# Side-chain swaps in a nanobody against a DUF5678 protein

The target was a DUF5678 domain-containing protein from Paenibacillaceae.

Target sequence: MDGDLILMKQFKVFIEHEDTWHSFGTFQADNSEMALELARSSKRELIDQYSFTEEELPFINMEVEELPS

Starting nanobody, numbered sequentially along its chain: QVQLVESGGGLVQPGGSLRLSCVASGFSISDNPPVWMGWFRQAPGKEREGLSLIYLGPQGLTSYSDSVKGRFTISRDNAKNTVYLQMNSLKPEDTAVYYCVAFFVRINGRTDYWGQGTQVTVSS

Predicted starting complex, target first:
Amino acid sequence: MDGDLILMKQFKVFIEHEDTWHSFGTFQADNSEMALELARSSKRELIDQYSFTEEELPFINMEVEELPS
Amino acid sequence: QVQLVESGGGLVQPGGSLRLSCVASGFSISDNPPVWMGWFRQAPGKEREGLSLIYLGPQGLTSYSDSVKGRFTISRDNAKNTVYLQMNSLKPEDTAVYYCVAFFVRINGRTDYWGQGTQVTVSS
């Protein structure tokens, strides 16, 4: 237990692609807004795996779930 | 390649102050990358202990361990590619090797970089 330094929380991010929700990945972040920003900034993964264009990235529907620590 | 170089350690009397510097190379902190930078320490015979982290990304978040909260302050200087730890009200129990860290947040994990360490000794 590391009570001397607060470790970053973990968040699971889901994305909507072709009317289906997918588990995108997990991110270490302080809050859900940061986790979503990190996910949206993972451009190579979004483009390579789901064929999003860079112009589409801000408009991808995403959801986030904080994972138990 | 990412490198972190600490400086500013030394011998100081109880109640004194030191400022540690961590100069980064291989990336620019002014780009606001998705990186936590900060400081850990390890005293002889003890486990390594996290002290403070600053998120370099747009939110600029900071975190402090309870053992240093109120006494230590983390800050950044983009022009010098440097993160600082201002240590005030130093106590003998603060004696340790202090390490700079950079945690690059990635999908499904992170990549950790550590500096070589700088000795801080708090003694009469």

All structures and binding effects described here came from computation, not measurement.

## Round 1: V105F/I107P

In the binder's CDR3, V105 rested against target L38, and I107 against target F24, G25, F27 and E45. The V105F/I107P variant was expected to bind more weakly than the parent sequence, the best design so far. It could not be placed reliably. Phenylalanine may have crowded the site, or proline distorted the loop.

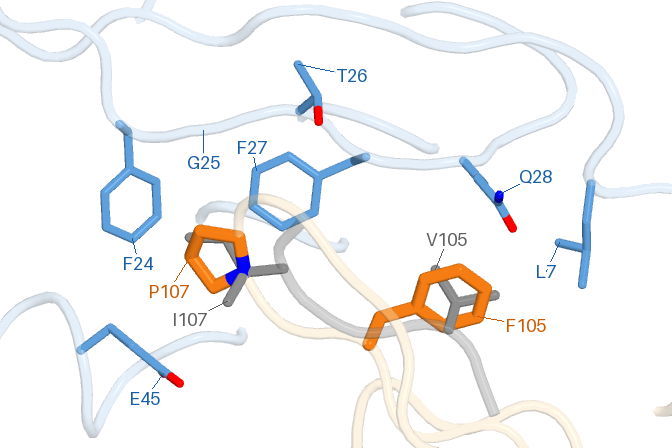
I107P/V105F near target F24 to Q28 and E45, with old side chains gray, new ones orange and target residues blue. The close-ups each come from a single predicted structure, whose polar contacts are dashed; the text follows the consensus of the predictions, so the two can differ.

## Round 2: G109L/R110P

Further along CDR3, G109 grazed target T26, and R110 hydrogen-bonded to target Q28. On this prediction, G109L/R110P would make binding much weaker. No dependable complex emerged. Proline lacks arginine's hydrogen-bond donors, and either swap could have restricted the backbone.

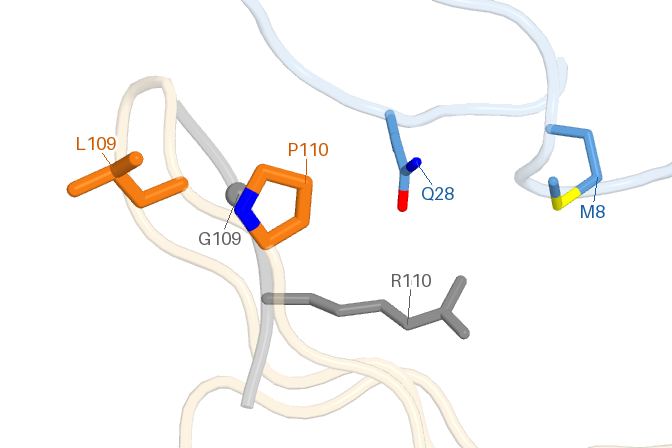
R110P/G109L with target M8 and Q28.

## Round 3: Y55W/R106Q/N108S

Y55 in CDR2 contacted target M34. In CDR3, R106 brushed target T26 and F27, while N108 hydrogen-bonded to target T26. Predicted binding moved sharply downward with Y55W/R106Q/N108S. The binding geometry was uncertain, and no single swap could be blamed.

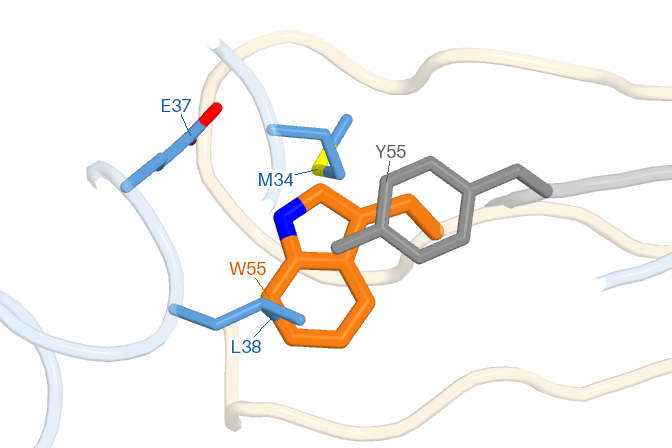
Y55W with target M34, E37 and L38.

## Round 4: Y55L

Leucine replaced binder Y55, which lay against M34 on the target's helix. The computation classed Y55L as weakening binding relative to the parent sequence. It yielded no trustworthy placement; in this setting, the smaller side chain may not have replaced the ring's packing.

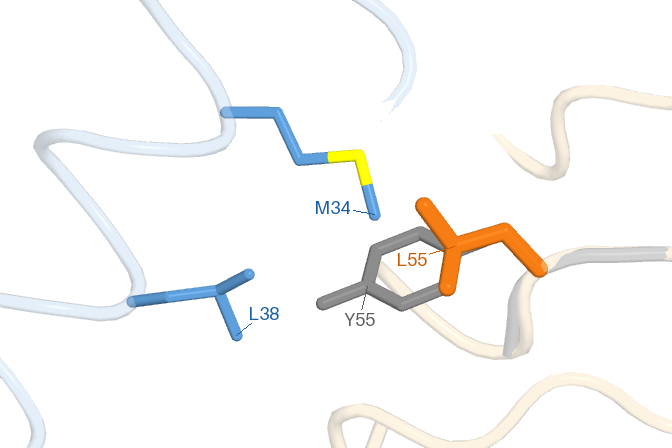
Y55L, overlaid on the parent's pose, with target M34 and L38.

## Round 5: V105E

Glutamate replaced V105, the CDR3 residue touching target L38. V105E left the binder's modelled hold on the target much looser. No convincing arrangement was found, plausibly because burying a charge against leucine strips away water without supplying a polar partner.

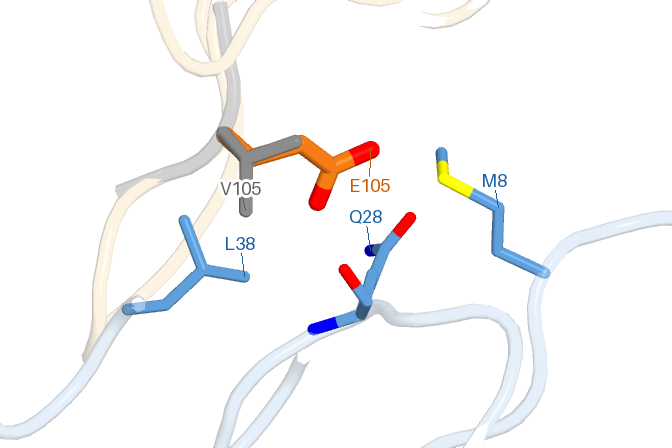
V105E, overlaid on the parent's pose, with target M8, Q28 and L38.

## Round 6: N108H

N108 in CDR3 formed hydrogen bonds, including a backbone-to-backbone link, with T26 on a target strand. The N108H variant was expected to bind far more weakly than the parent sequence. Its position on the target was unresolved. The larger ring probably could not reproduce asparagine's bonding geometry.

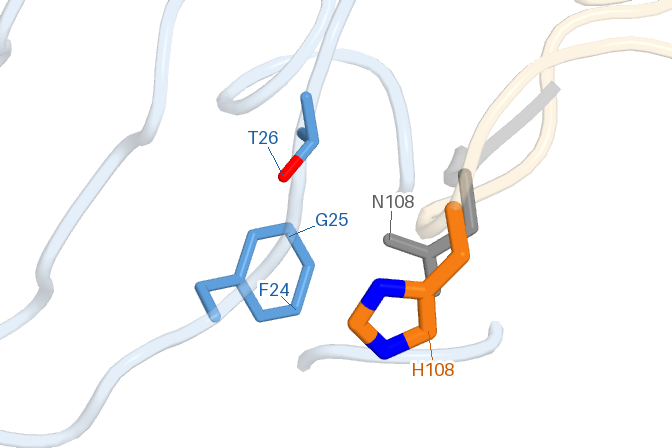
N108H with target F24, G25 and T26.

## Round 7: W36L/Q59F/I107V

W36 in CDR1 contacted target M8, D30 and M34. Q59 in CDR2 touched target M34 and hydrogen-bonded to target E37, while binder I107 met target F24, G25, F27 and E45. On this prediction, W36L/Q59F/I107V would make binding stronger, and the variant became the parent sequence.

The binder shifted. Its L36 met target M8, A29, M34 and L38, its V107 retained target F24, F27 and E45, and its F59 found no consistent partner. Binder Y55 left target M34 and hydrogen-bonded to the backbone of target E37. Binder L53 moved from target L5 to I6, and binder E49 gained target L5. Smaller side chains may have allowed closer seating, though no swap was isolated.

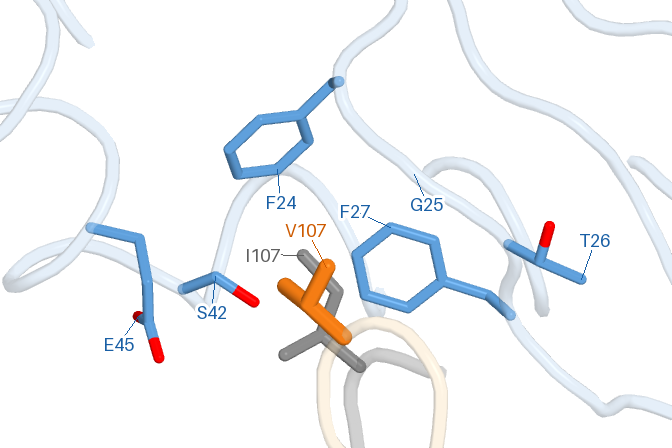
I107V with target F24 to F27, S42 and E45.

## Round 8: P34I

Binder P34, in CDR1, only skimmed target L38 and S41. Predicted binding moved in neither direction with P34I, and the swap was not kept. Binder I34 and P33 both settled against target S41, but nonpolar contact with this small polar residue apparently added little.

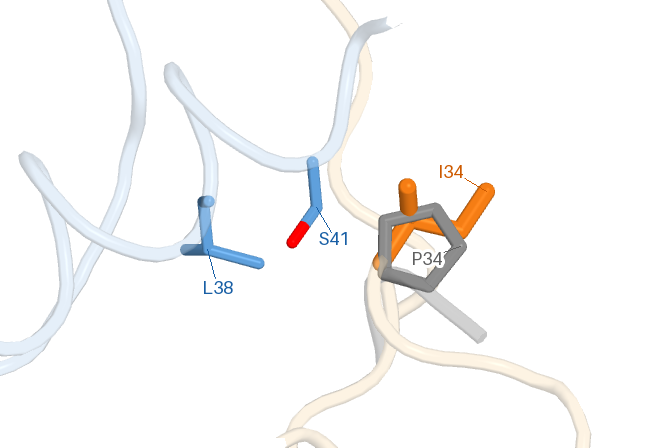
P34I with target L38 and S41.

## Round 9: V107F/R110N

In CDR3, V107 contacted target F24, F27 and E45, while R110 lay along target M8 and Q28, hydrogen-bonding to the latter. The computation classed V107F/R110N as greatly weakening binding. No reliable pose resulted. Phenylalanine may have been too bulky, or asparagine too short to reach arginine's partners.

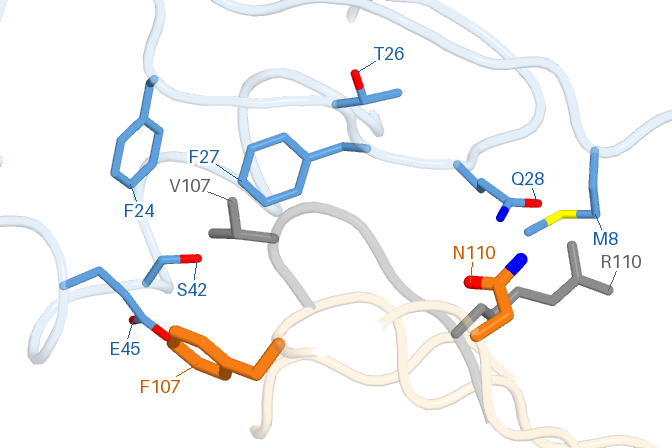
V107F/R110N, overlaid on the parent's pose, with target M8, F24, F27, Q28 and E45.

## Round 10: Y55N

Binder Y55 now leaned on target E37 and L38 and hydrogen-bonded to the former's backbone. Y55N left the modelled hold on the target much looser. The new contacts could not be established, but a short polar amide was probably a poor cover for this partly nonpolar helix face.

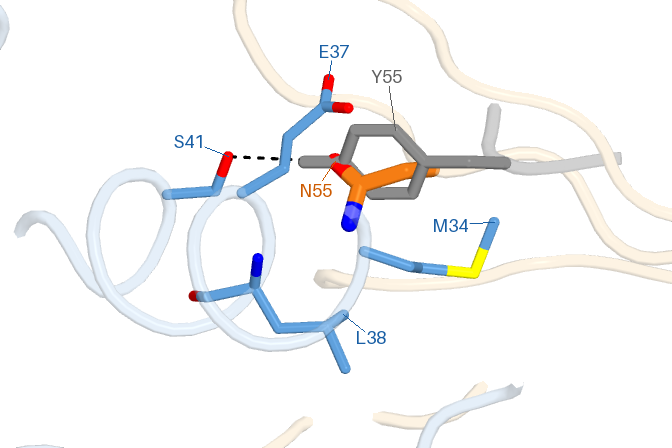
Y55N with target M34, E37, L38 and S41.

## Round 11: Y55W

Tryptophan replaced the same tyrosine beside target E37 and L38. The Y55W variant was expected to bind far more weakly than the parent sequence. The indole reached target E37, L38 and S41, but the backbone hydrogen bond disappeared and binder L36 lost target M8. Its bulk may have disturbed neighboring packing.

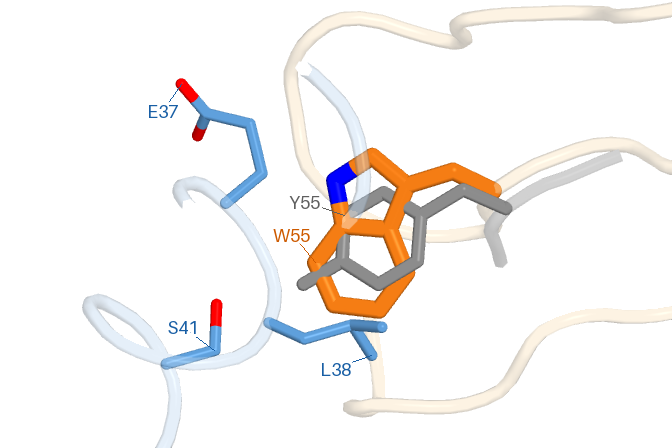
Y55W with target E37, L38 and S41.

## Round 12: Y55L

Leucine again replaced binder Y55, this time with the tyrosine contacting target E37 and L38. On this prediction, Y55L would make binding much stronger, and the swap entered the parent sequence.

Binder L55 nestled among target M34, E37 and L38, although the hydrogen bond was gone and binder L36 lost target L38. The same swap had lowered predicted binding in round 4, so the swaps of round 7, perhaps by shifting the binder, seem to have created a site suited to leucine.

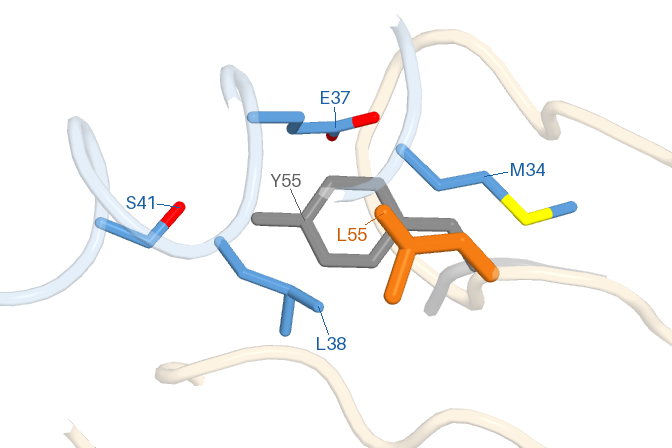
Y55L with target M34, E37, L38 and S41.

## Round 13: P34Y/L36M

In CDR1, P34 touched target S41, and L36 touched target M8 and M34. Predicted binding moved steeply downward with P34Y/L36M. Binder Y34 only grazed target L38, binder M36 met target M8 and A29 but not M34, and binder V105 lost target F27. Either swap may have loosened packing against the helix.

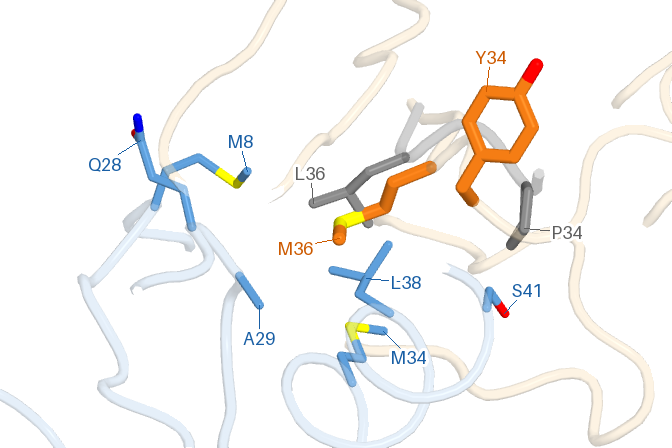
L36M/P34Y with target M8, A29, M34, L38 and S41.

## Round 14: P58E/F59H

In CDR2, P58 lightly brushed target E37, and F59 now rested on it. The computation classed P58E/F59H as improving binding, and both swaps were carried forward. Each new residue contacted target E37 much as its predecessor had, so the contacts did not explain the gain. Polar side chains may simply have suited this edge of the interface.

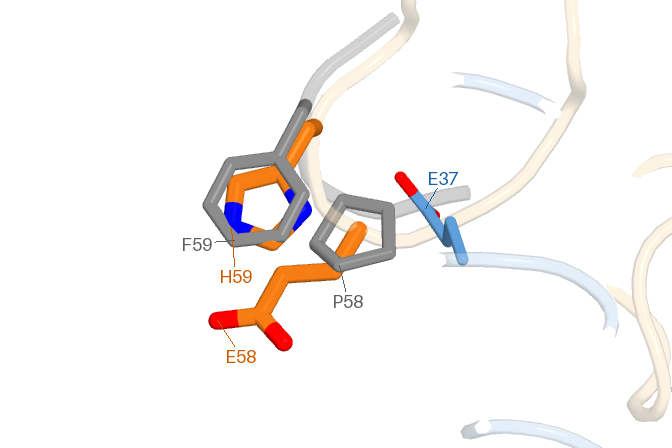
F59H/P58E with target E37.

## Round 15: L55I/V107H

Binder L55 sat against target M34, E37 and L38, and binder V107 against target G25, F27 and E45. L55I/V107H left the modelled hold far looser than that of the parent sequence. No well-defined complex was obtained. Isoleucine's branching near the backbone or histidine's larger polar ring could have spoiled the fit.

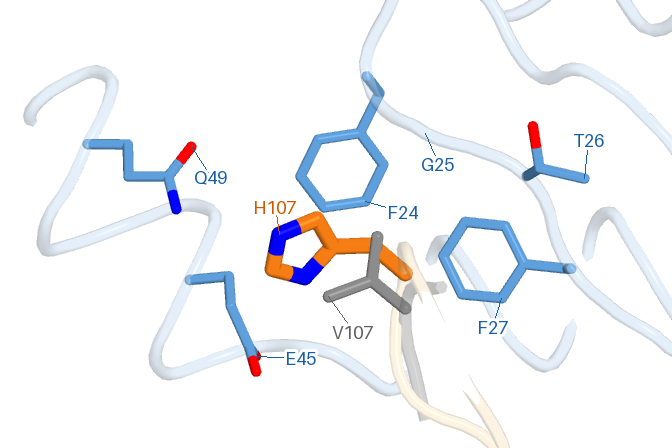
V107H with target F24 to F27, E45 and Q49.

## Round 16: N108T

Binder N108 still hydrogen-bonded to the backbone of target T26. The N108T variant was expected to bind more weakly than the parent sequence. Threonine kept only a glancing contact there, and binder V107 traded target G25 for F24. Losing the hydrogen bonds to the strand was the likely cost.

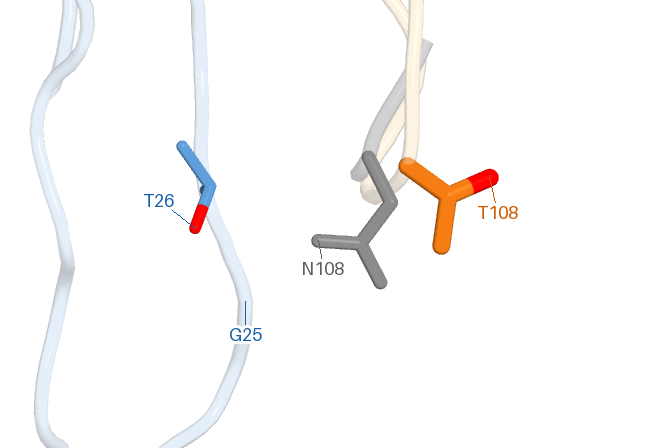
N108T with target G25 and T26.

## Round 17: P33R/P34E/F103V

In CDR1, P33 skimmed target S41 and P34 rested on it; F103 in CDR3 contacted target M8. On this prediction, P33R/P34E/F103V would make binding much weaker.

Binder R33 grazed target L38 and S41, binder E34 retained target S41, and binder V103 met target L7 instead of M8. Binder R110 bonded to the backbone of target L7 and binder V107 gained target F24, but binder L36 lost target M8 and A29, and binder V105 lost target F27. Removing the rigid prolines or the aromatic ring may have unsettled the central packing.

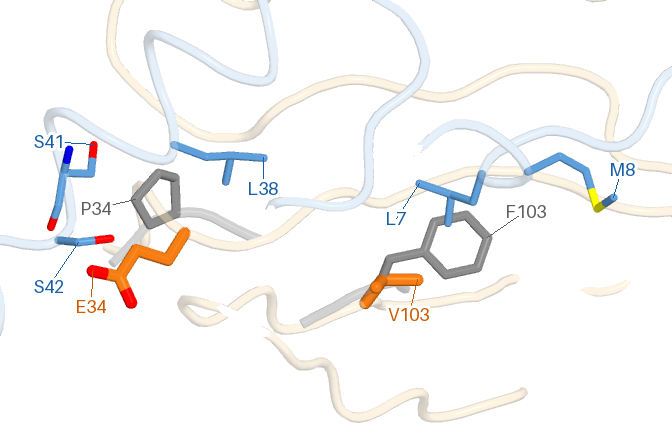
P34E/F103V with target L7, M8, L38 and S41.

## What the predictions favored

The best design came from round 14 and carried W36L/Y55L/P58E/Q59H/I107V. It had a confidently modelled interface and far better predicted binding than the start.

Final sequence: QVQLVESGGGLVQPGGSLRLSCVASGFSISDNPPVLMGWFRQAPGKEREGLSLILLGEHGLTSYSDSVKGRFTISRDNAKNTVYLQMNSLKPEDTAVYYCVAFFVRVNGRTDYWGQGTQVTVSS

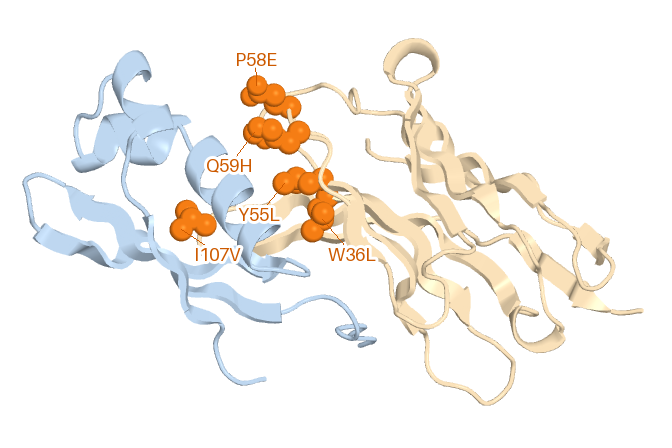
The final complex, with the target pale blue, the binder pale orange and side chains differing from the start as orange spheres.

The predictions favored modest aliphatic side chains at the center: binder L36 against target M8, A29 and M34; binder L55 against target M34, E37 and L38; binder V105 against target F27, Q28 and L38; and binder V107 against target G25, F27 and E45. Leucine at binder position 55 helped only once W36L/Q59F/I107V was present.

Around this center, they favored keeping hydrogen bonds from binder N108 to the backbone of target T26, binder R110 to target Q28, and framework S63 to target D30. Binder F103 covered target M8, while binder P34, H59 and L61 lined the helix. Binder positions 61 and 63 were never varied, and the polar binder residues E58 and H59 were favored only as a pair.

On the binder, the predictions argued against glutamate at 105, asparagine or tryptophan at 55, and histidine or threonine at 108. Aromatic rings at 105 or 107 and new prolines in CDR3 also appeared unfavorable, though these were tried only alongside other swaps.